Student: What is the target?

Tutor: An ACT domain-containing protein from Bacteroidota, possibly just one domain of it.

Student: And its site?

Tutor: A hydrophobic helix face beside strands and loops bearing charged residues. Every structure and binding effect we discuss is predicted, not measured.

Student: The target sequence is: MSSEGNRIVSAKWTTHKILSFLTRIRIMGIDKIGMFNEISNLISKELSINMRTINIEVHDGIFEGILDLYVHNTKDLNNLIMNLIKIKGIDSVRRIETIEG

The starting antibody Fv is: VH: EVKLQQSGAELVKPGASVKLSCTASGFSSSDHFMHWVKQRPGQGLEWIGRIFTLVGFTKYDPKFQGKATITVDMYSNIAYLRLTSLTSEDTAVYYCGRNDGVGTLSLWGAGTTVTVSS VL: DIELTQSPSSVPVTLGESVSISCRSSTSLLGSRANGEFYWFLQRPGQSPQLLIYYGSRRASGVSDRFSGSGSGTDFTLRISRVEAGDFGVYYCLQREDELDTFGSGTKLEIK

A model of the two together, with the target as the first chain:
Amino acid sequence: MSSEGNRIVSAKWTTHKILSFLTRIRIMGIDKIGMFNEISNLISKELSINMRTINIEVHDGIFEGILDLYVHNTKDLNNLIMNLIKIKGIDSVRRIETIEG
Amino acid sequence: EVKLQQSGAELVKPGASVKLSCTASGFSSSDHFMHWVKQRPGQGLEWIGRIFTLVGFTKYDPKFQGKATITVDMYSNIAYLRLTSLTSEDTAVYYCGRNDGVGTLSLWGAGTTVTVSS
Amino acid sequence: DIELTQSPSSVPVTLGESVSISCRSSTSLLGSRANGEFYWFLQRPGQSPQLLIYYGSRRASGVSDRFSGSGSGTDFTLRISRVEAGDFGVYYCLQREDELDTFGSGTKLEIK
Repeated sequence: MSSEGNRIVSAKWTTHKILSFLTRIRIMGIDKIGMFNEISNLISKELSINMRTINIEVHDGIFEGILDLYVHNTKDLNNLIMNLIKIKGIDSVRRIETIEG
Repeated sequence: EVKLQQSGAELVKPGASVKLSCTASGFSSSDHFMHWVKQRPGQGLEWIGRIFTLVGFTKYDPKFQGKATITVDMYSNIAYLRLTSLTSEDTAVYYCGRNDGVGTLSLWGAGTTVTVSS
Repeated sequence: DIELTQSPSSVPVTLGESVSISCRSSTSLLGSRANGEFYWFLQRPGQSPQLLIYYGSRRASGVSDRFSGSGSGTDFTLRISRVEAGDFGVYYCLQREDELDTFGSGTKLEIK
């Protein structure tokens, strides 16, 4: 008898834990009408990435977003960054380190 | 701080190829655009193209399509410019540069001189 | 395609004077992010270029407030107040459109 075999019935939703890592990215560039909608649609609808927090500032037509996201691996993060940088007007998409105070 | 270190001067014959390098230190090059810029003796600046170093996404000025190829080694933080079918028109100083945050070309290398001599 | 014409092509300047350098684009950016697509650089003799102004009017880190950029549409201006010895060299504008960067023809600032 294999120990810890397929015990899927009662734990199905709780044992299929998808390992997610909290990642912070900063997006900067030139704001335009619909910029926020393009970013949020890409992340949530097209890529189905779970967002924890969104902080958006616009000053003199310059867009800055700080996003906390749950990603499964670096491949998914790189794919997100590639799709974001292709949005016209975005000049920088950078992973930034979480700093504890 | 980030510094860009460029490879040494090249003296090459017409028809040959050359590969120039630009090494970034201080930060990973995987999350930036690296640019290449040409300047012929006594002339102005000409933008060649750029690469987003994380995924190798490139864009070239049409004048350099087929002449220049920009690549990057993500593990070593080295960007490359390959020039083919060299002629006297390719004699120039070649600069690498990158953005730091928003905008473009906020940091520049010292340049690499390529001389094409028959 | 896009041409950036700078004027004047050269200008002799006495230390302490103020000067303006113009850059005109062959392509209008009306109704777009015109100021955010425009940059100014200084190349001092024997040196690599240095970014002065990005996004039309923002000064790069470490750049003196004697430098200011302005303009919109097809016409952009770099103003240099109280010219100092370190300001001499060639000034280039740059415009980004459709992810392509184009340098202007250059303006040489030289001592009178």

Tutor: We number sequentially along each chain. H: and L: mark the antibody's heavy and light chains; unprefixed residues are the target's. Each mutant is compared with the template, the best design so far.

Student: Does binding get worse or better with H:F to M at position 33, H:N to Y at position 99 and L:E to D at position 99?

Tutor: Worse, the prediction says. In the template, H:F33 rests against I85, H:N99 hydrogen-bonds to the D91 backbone, and L:E99 grazes K86 and K88. The mutant cannot be placed reliably, so no one swap takes the blame. The template stays.

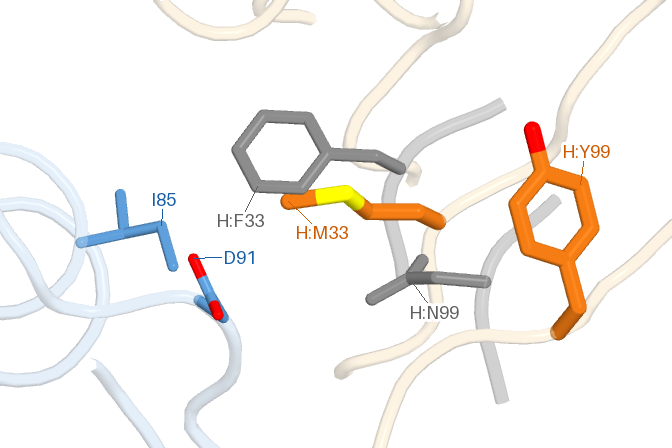
H:F to M at position 33 and H:N to Y at position 99 near I85 and D91, with old side chains gray, new ones orange and target residues blue. These views use one predicted model apiece and draw its polar contacts as dashes; the description keeps to bonds found in a majority of the models.

Student: Say what H:F to H at position 33, H:V to F at position 55, H:D to G at position 100 and H:G to K at position 103 do to the interaction.

Tutor: They are predicted to loosen it, so we drop them. The pose is uncertain, but glycine cannot keep H:D100's salt bridge to R94. The other swaps alter residues touching I85, M82 and, faintly, D91.

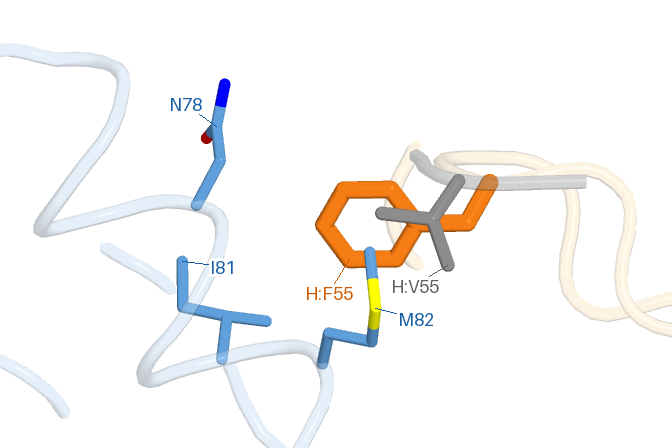
H:V to F at position 55, with N78, I81 and M82.

Student: Explain what H:S to T at position 30 and L:N to I at position 35 do to binding.

Tutor: They enhance predicted binding and enter the template. Neither old residue has a steady contact; now H:T30 brushes R95, and L:I35 brushes I30 and D60. The pose shifts: L:Y55 gains M28, while H:F52 loses I81, H:V102 loses M28 and L:R33 loses I30. These contacts don't clearly explain the gain.

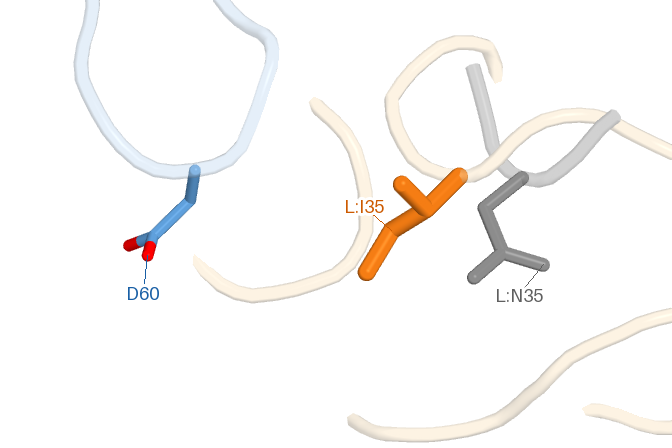
L:N to I at position 35, with D60.

Student: Is it deleterious to swap L:G to D at position 36, L:E to D at position 37, L:R to N at position 58 and L:R to S at position 96?

Tutor: Yes, by prediction, so the template stands. No dependable pose emerges. The swaps remove L:R96, which pairs with D91, and L:R58, which lies against I62, while adding an acid near I30 and I62. More negative charge near D91 plausibly hurts.

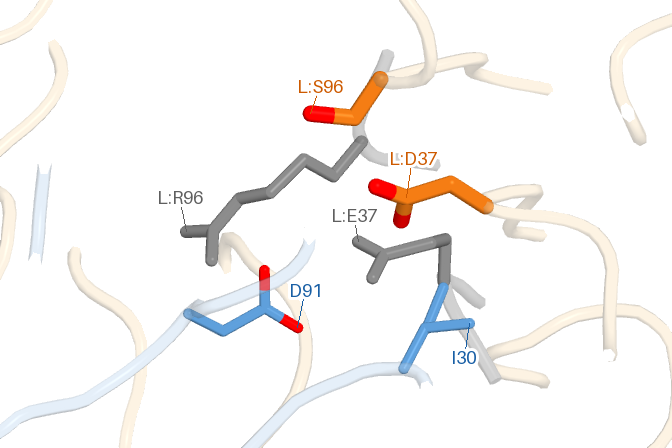
L:E to D at position 37 and L:R to S at position 96, with I30 and D91.

Student: Is binding worse or better with L:E to R at position 37?

Tutor: Better, in the model. The glutamate touches I30 but sits close to the like-charged D91. Arginine keeps the I30 contact, forms a salt bridge with D91 and hydrogen-bonds to the G89 backbone. Repulsion apparently becomes attraction, and we carry the swap forward.

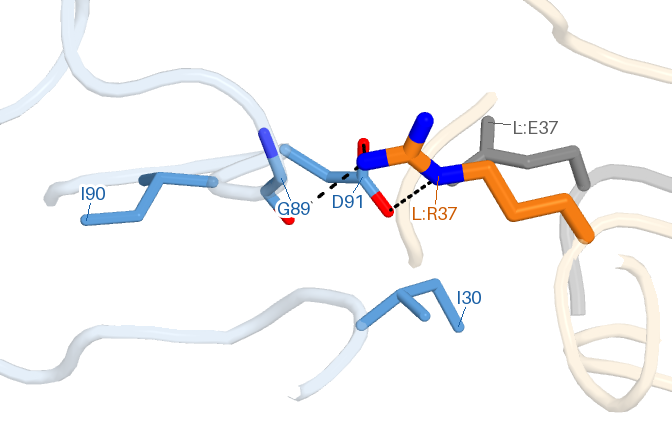
L:E to R at position 37, with I30, G89, I90 and D91.

Student: What does H:D to L at position 31 do to the interaction?

Tutor: It loosens the predicted interaction greatly and is discarded. The aspartate only skims V93 and R94, whereas leucine packs against I81. Losing an acid near R94 may matter, but the contacts hardly account for so large a drop.

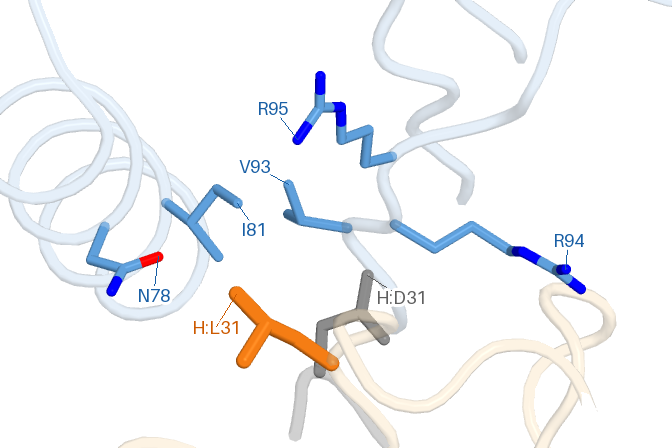
H:D to L at position 31, with N78, I81, V93, R94 and R95.

Student: Explain what L:G to E at position 31 does to binding.

Tutor: It leaves computed binding about unchanged, so we keep the template. Glycine has no steady contact and glutamate only grazes I30, though H:G101 gains a backbone hydrogen bond to S92.

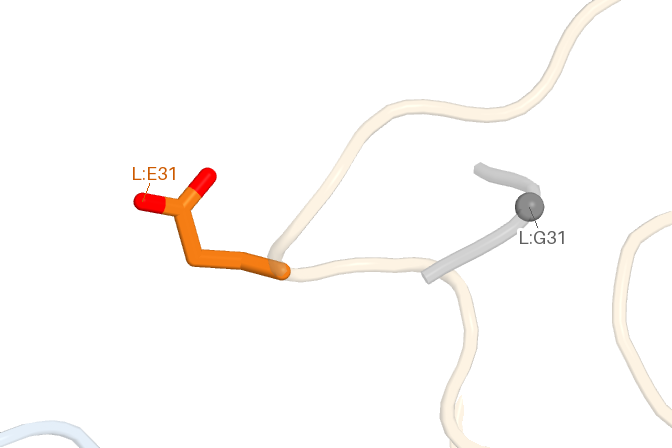
L:G to E at position 31, with the old binder laid onto the new pose and no target residue close enough to draw.

Student: Is it deleterious to swap H:D to Y at position 31, H:L to V at position 54, H:F to Y at position 57 and L:R to K at position 33?

Tutor: No, it is predicted to be advantageous, and all four join the template. H:Y31 lies against L77, N78, I81 and R95 and hydrogen-bonds to N78, reaching much further than aspartate. H:V54 keeps N78 but loses I81, position 57 moves from M82 to I85 and K86, and L:K33, like the arginine, has no steady contact. Broader helix coverage may help, but no swap is isolated.

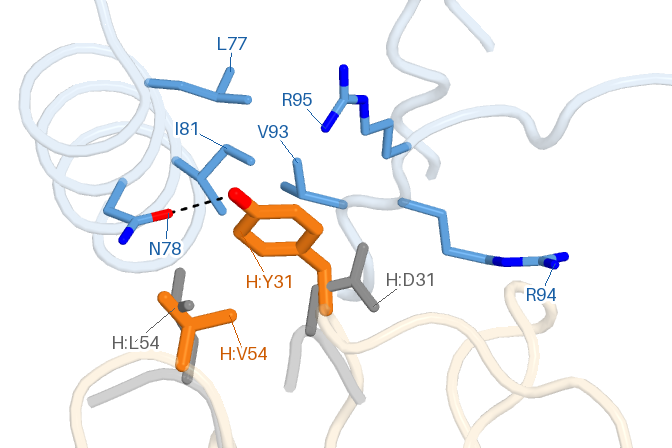
H:D to Y at position 31 and H:L to V at position 54, with L77, N78, I81 and V93 to R95.

Student: Does binding get worse or better with H:S to Y at position 29, H:Y to L at position 31 and L:K to R at position 33?

Tutor: Far worse, the model suggests, so none stays. H:L31 keeps I81 and R95 but loses L77 and N78. Position 29 loses its faint touch on R95, L:R33 just grazes the target's I30 to K32, and H:Y57 slips off K86. Both mutants with H:L31 fare badly, perhaps because this partly polar spot wants a polar group.

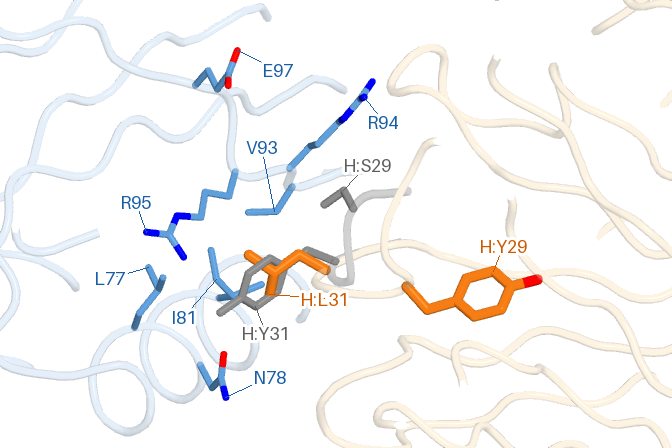
H:Y to L at position 31 and H:S to Y at position 29, with L77, N78, I81, V93 to R95 and E97.

Student: Say what H:G to R at position 103, L:G to E at position 31 and L:E to Y at position 97 do to the interaction.

Tutor: They tighten it in the prediction and are carried forward. None of the new residues touches the target steadily. Elsewhere H:F52 gains V93 and H:V55 gains N78, but H:Y31 loses L77, H:G101 loses its backbone hydrogen bonds, and H:R98 nears the like-charged R94. Any benefit seems indirect.

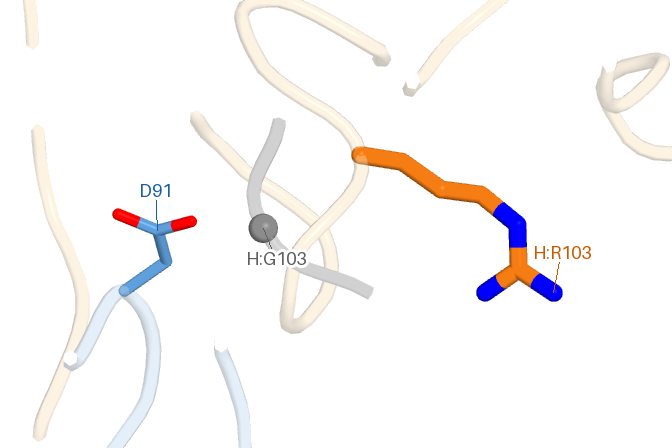
H:G to R at position 103, with D91.

Student: Explain what H:V to Y at position 55 does to binding.

Tutor: It impairs modelled binding, so valine stays. Valine touches N78 and M82, tyrosine only M82. H:V54 picks up N78, but H:F52 loses V93. The ring may be too bulky against this helix.

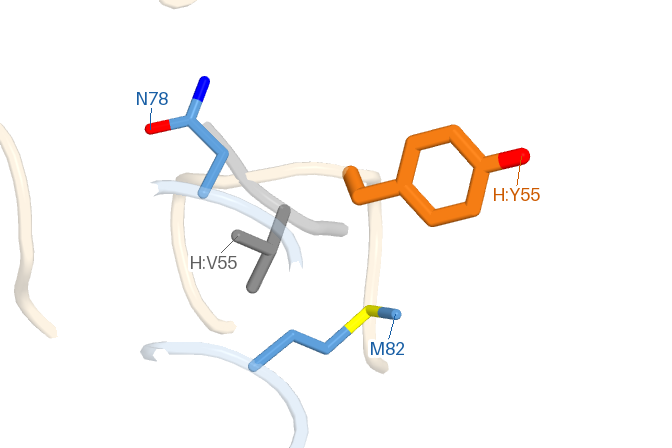
H:V to Y at position 55, with N78 and M82.

Student: Is it deleterious to swap H:Y to E at position 57 and H:V to Y at position 102?

Tutor: Yes, severely so in the prediction, and the template stands. H:Y57 covers M82, I85 and K86, while H:V102 sits against M28 and D91. Glutamate may suit that greasy helix face poorly, or tyrosine may crowd the strand; without a trustworthy pose we cannot tell.

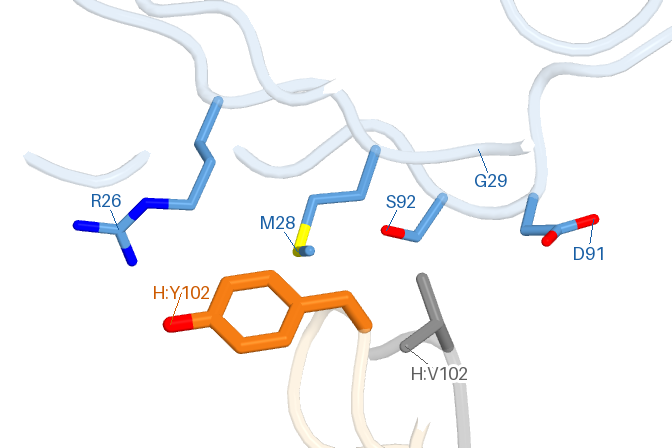
H:V to Y at position 102, with R26, M28, G29, D91 and S92.

Student: Is binding worse or better with H:F to L at position 33, L:R to M at position 37 and L:Y to K at position 55?

Tutor: Much worse, as computed, so we leave them behind. The placement is unreliable, but methionine cannot keep L:R37's salt bridge to D91. Also gone are the ring on I85 and L:Y55, which covers I30 and I62 and hydrogen-bonds to D91.

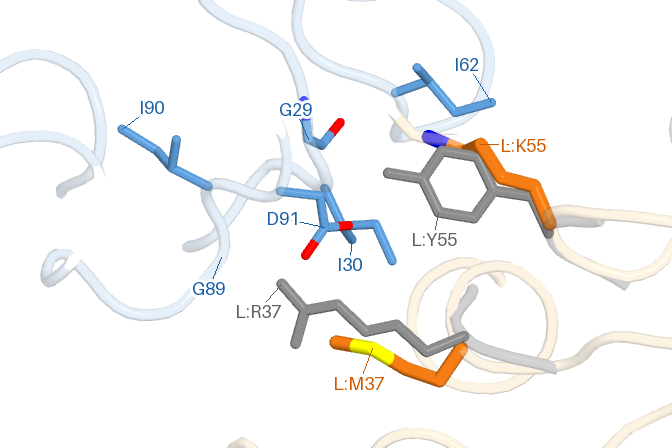
L:Y to K at position 55 and L:R to M at position 37, laid onto the template's pose, with G29, I30, I62 and G89 to D91.

Student: What do H:S to E at position 29, H:V to Y at position 55, L:Y to I at position 55 and L:D to Y at position 98 do to the interaction?

Tutor: They are expected to loosen it sharply and are dropped. Again no pose is convincing. H:Y55 is already unfavorable alone, and isoleucine lacks L:Y55's hydroxyl for D91. In the template, H:S29 only brushes R94 and R95, and L:D98 has no steady partner.

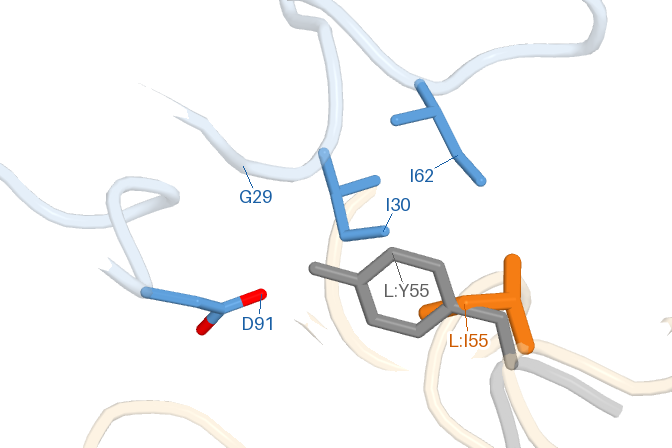
L:Y to I at position 55, with G29, I30, I62 and D91.

Student: Explain what H:H to E at position 32 does to binding.

Tutor: It enhances predicted binding and enters the template. Histidine has no steady contact, whereas glutamate forms a salt bridge with R94, and H:R98 no longer crowds that arginine. H:Y31 trades N78, hydrogen bond included, for R94; H:V55 gains I81; and L:R58 pairs with D60. Better charge matching is the likely reason.

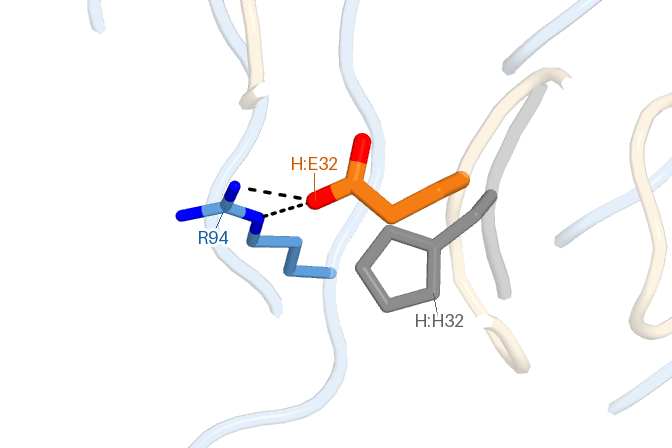
H:H to E at position 32, with R94.

Student: Is L:G to S at position 36 deleterious?

Tutor: No, it is predicted to be about neutral. Both residues merely graze I30, so the template stays.

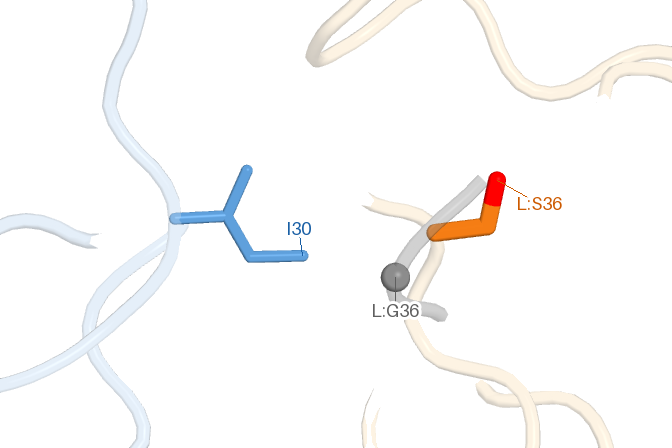
L:G to S at position 36, with I30.

Student: Which design comes out best?

Tutor: The template that gains H:E32. It is predicted to bind far better than the start, with a confidently modelled interface: VH: EVKLQQSGAELVKPGASVKLSCTASGFSSTYEFMHWVKQRPGQGLEWIGRIFTVVGYTKYDPKFQGKATITVDMYSNIAYLRLTSLTSEDTAVYYCGRNDGVRTLSLWGAGTTVTVSS VL: DIELTQSPSSVPVTLGESVSISCRSSTSLLESKAIGRFYWFLQRPGQSPQLLIYYGSRRASGVSDRFSGSGSGTDFTLRISRVEAGDFGVYYCLQRYDELDTFGSGTKLEIK

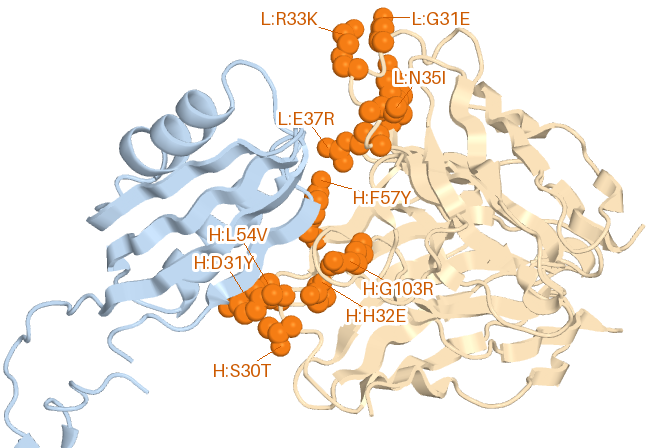
The final complex, with the target pale blue, the binder pale orange and side chains that differ from the start as orange spheres.

Student: So what does this target want from a binder?

Tutor: The predictions favor matched charges: L:R37 and L:R96 for D91, H:E32 and H:D100 for R94, L:R58 for D60 and L:D98 for K88. Single swaps support L:R37 and H:E32 most directly.

They also favor aromatic H:Y31, H:F33, H:F52 and H:Y57 over the helix face of I81, M82 and I85, with compact H:V55 alongside and H:V102 on M28. L:Y55 supplies a ring for I30 and I62 and a hydroxyl for D91.

They disfavor an acid beside D91, leucine at H:31 and tyrosine at H:55. Mutants replacing H:F33 or L:Y55 also fare poorly, though always in company with other swaps.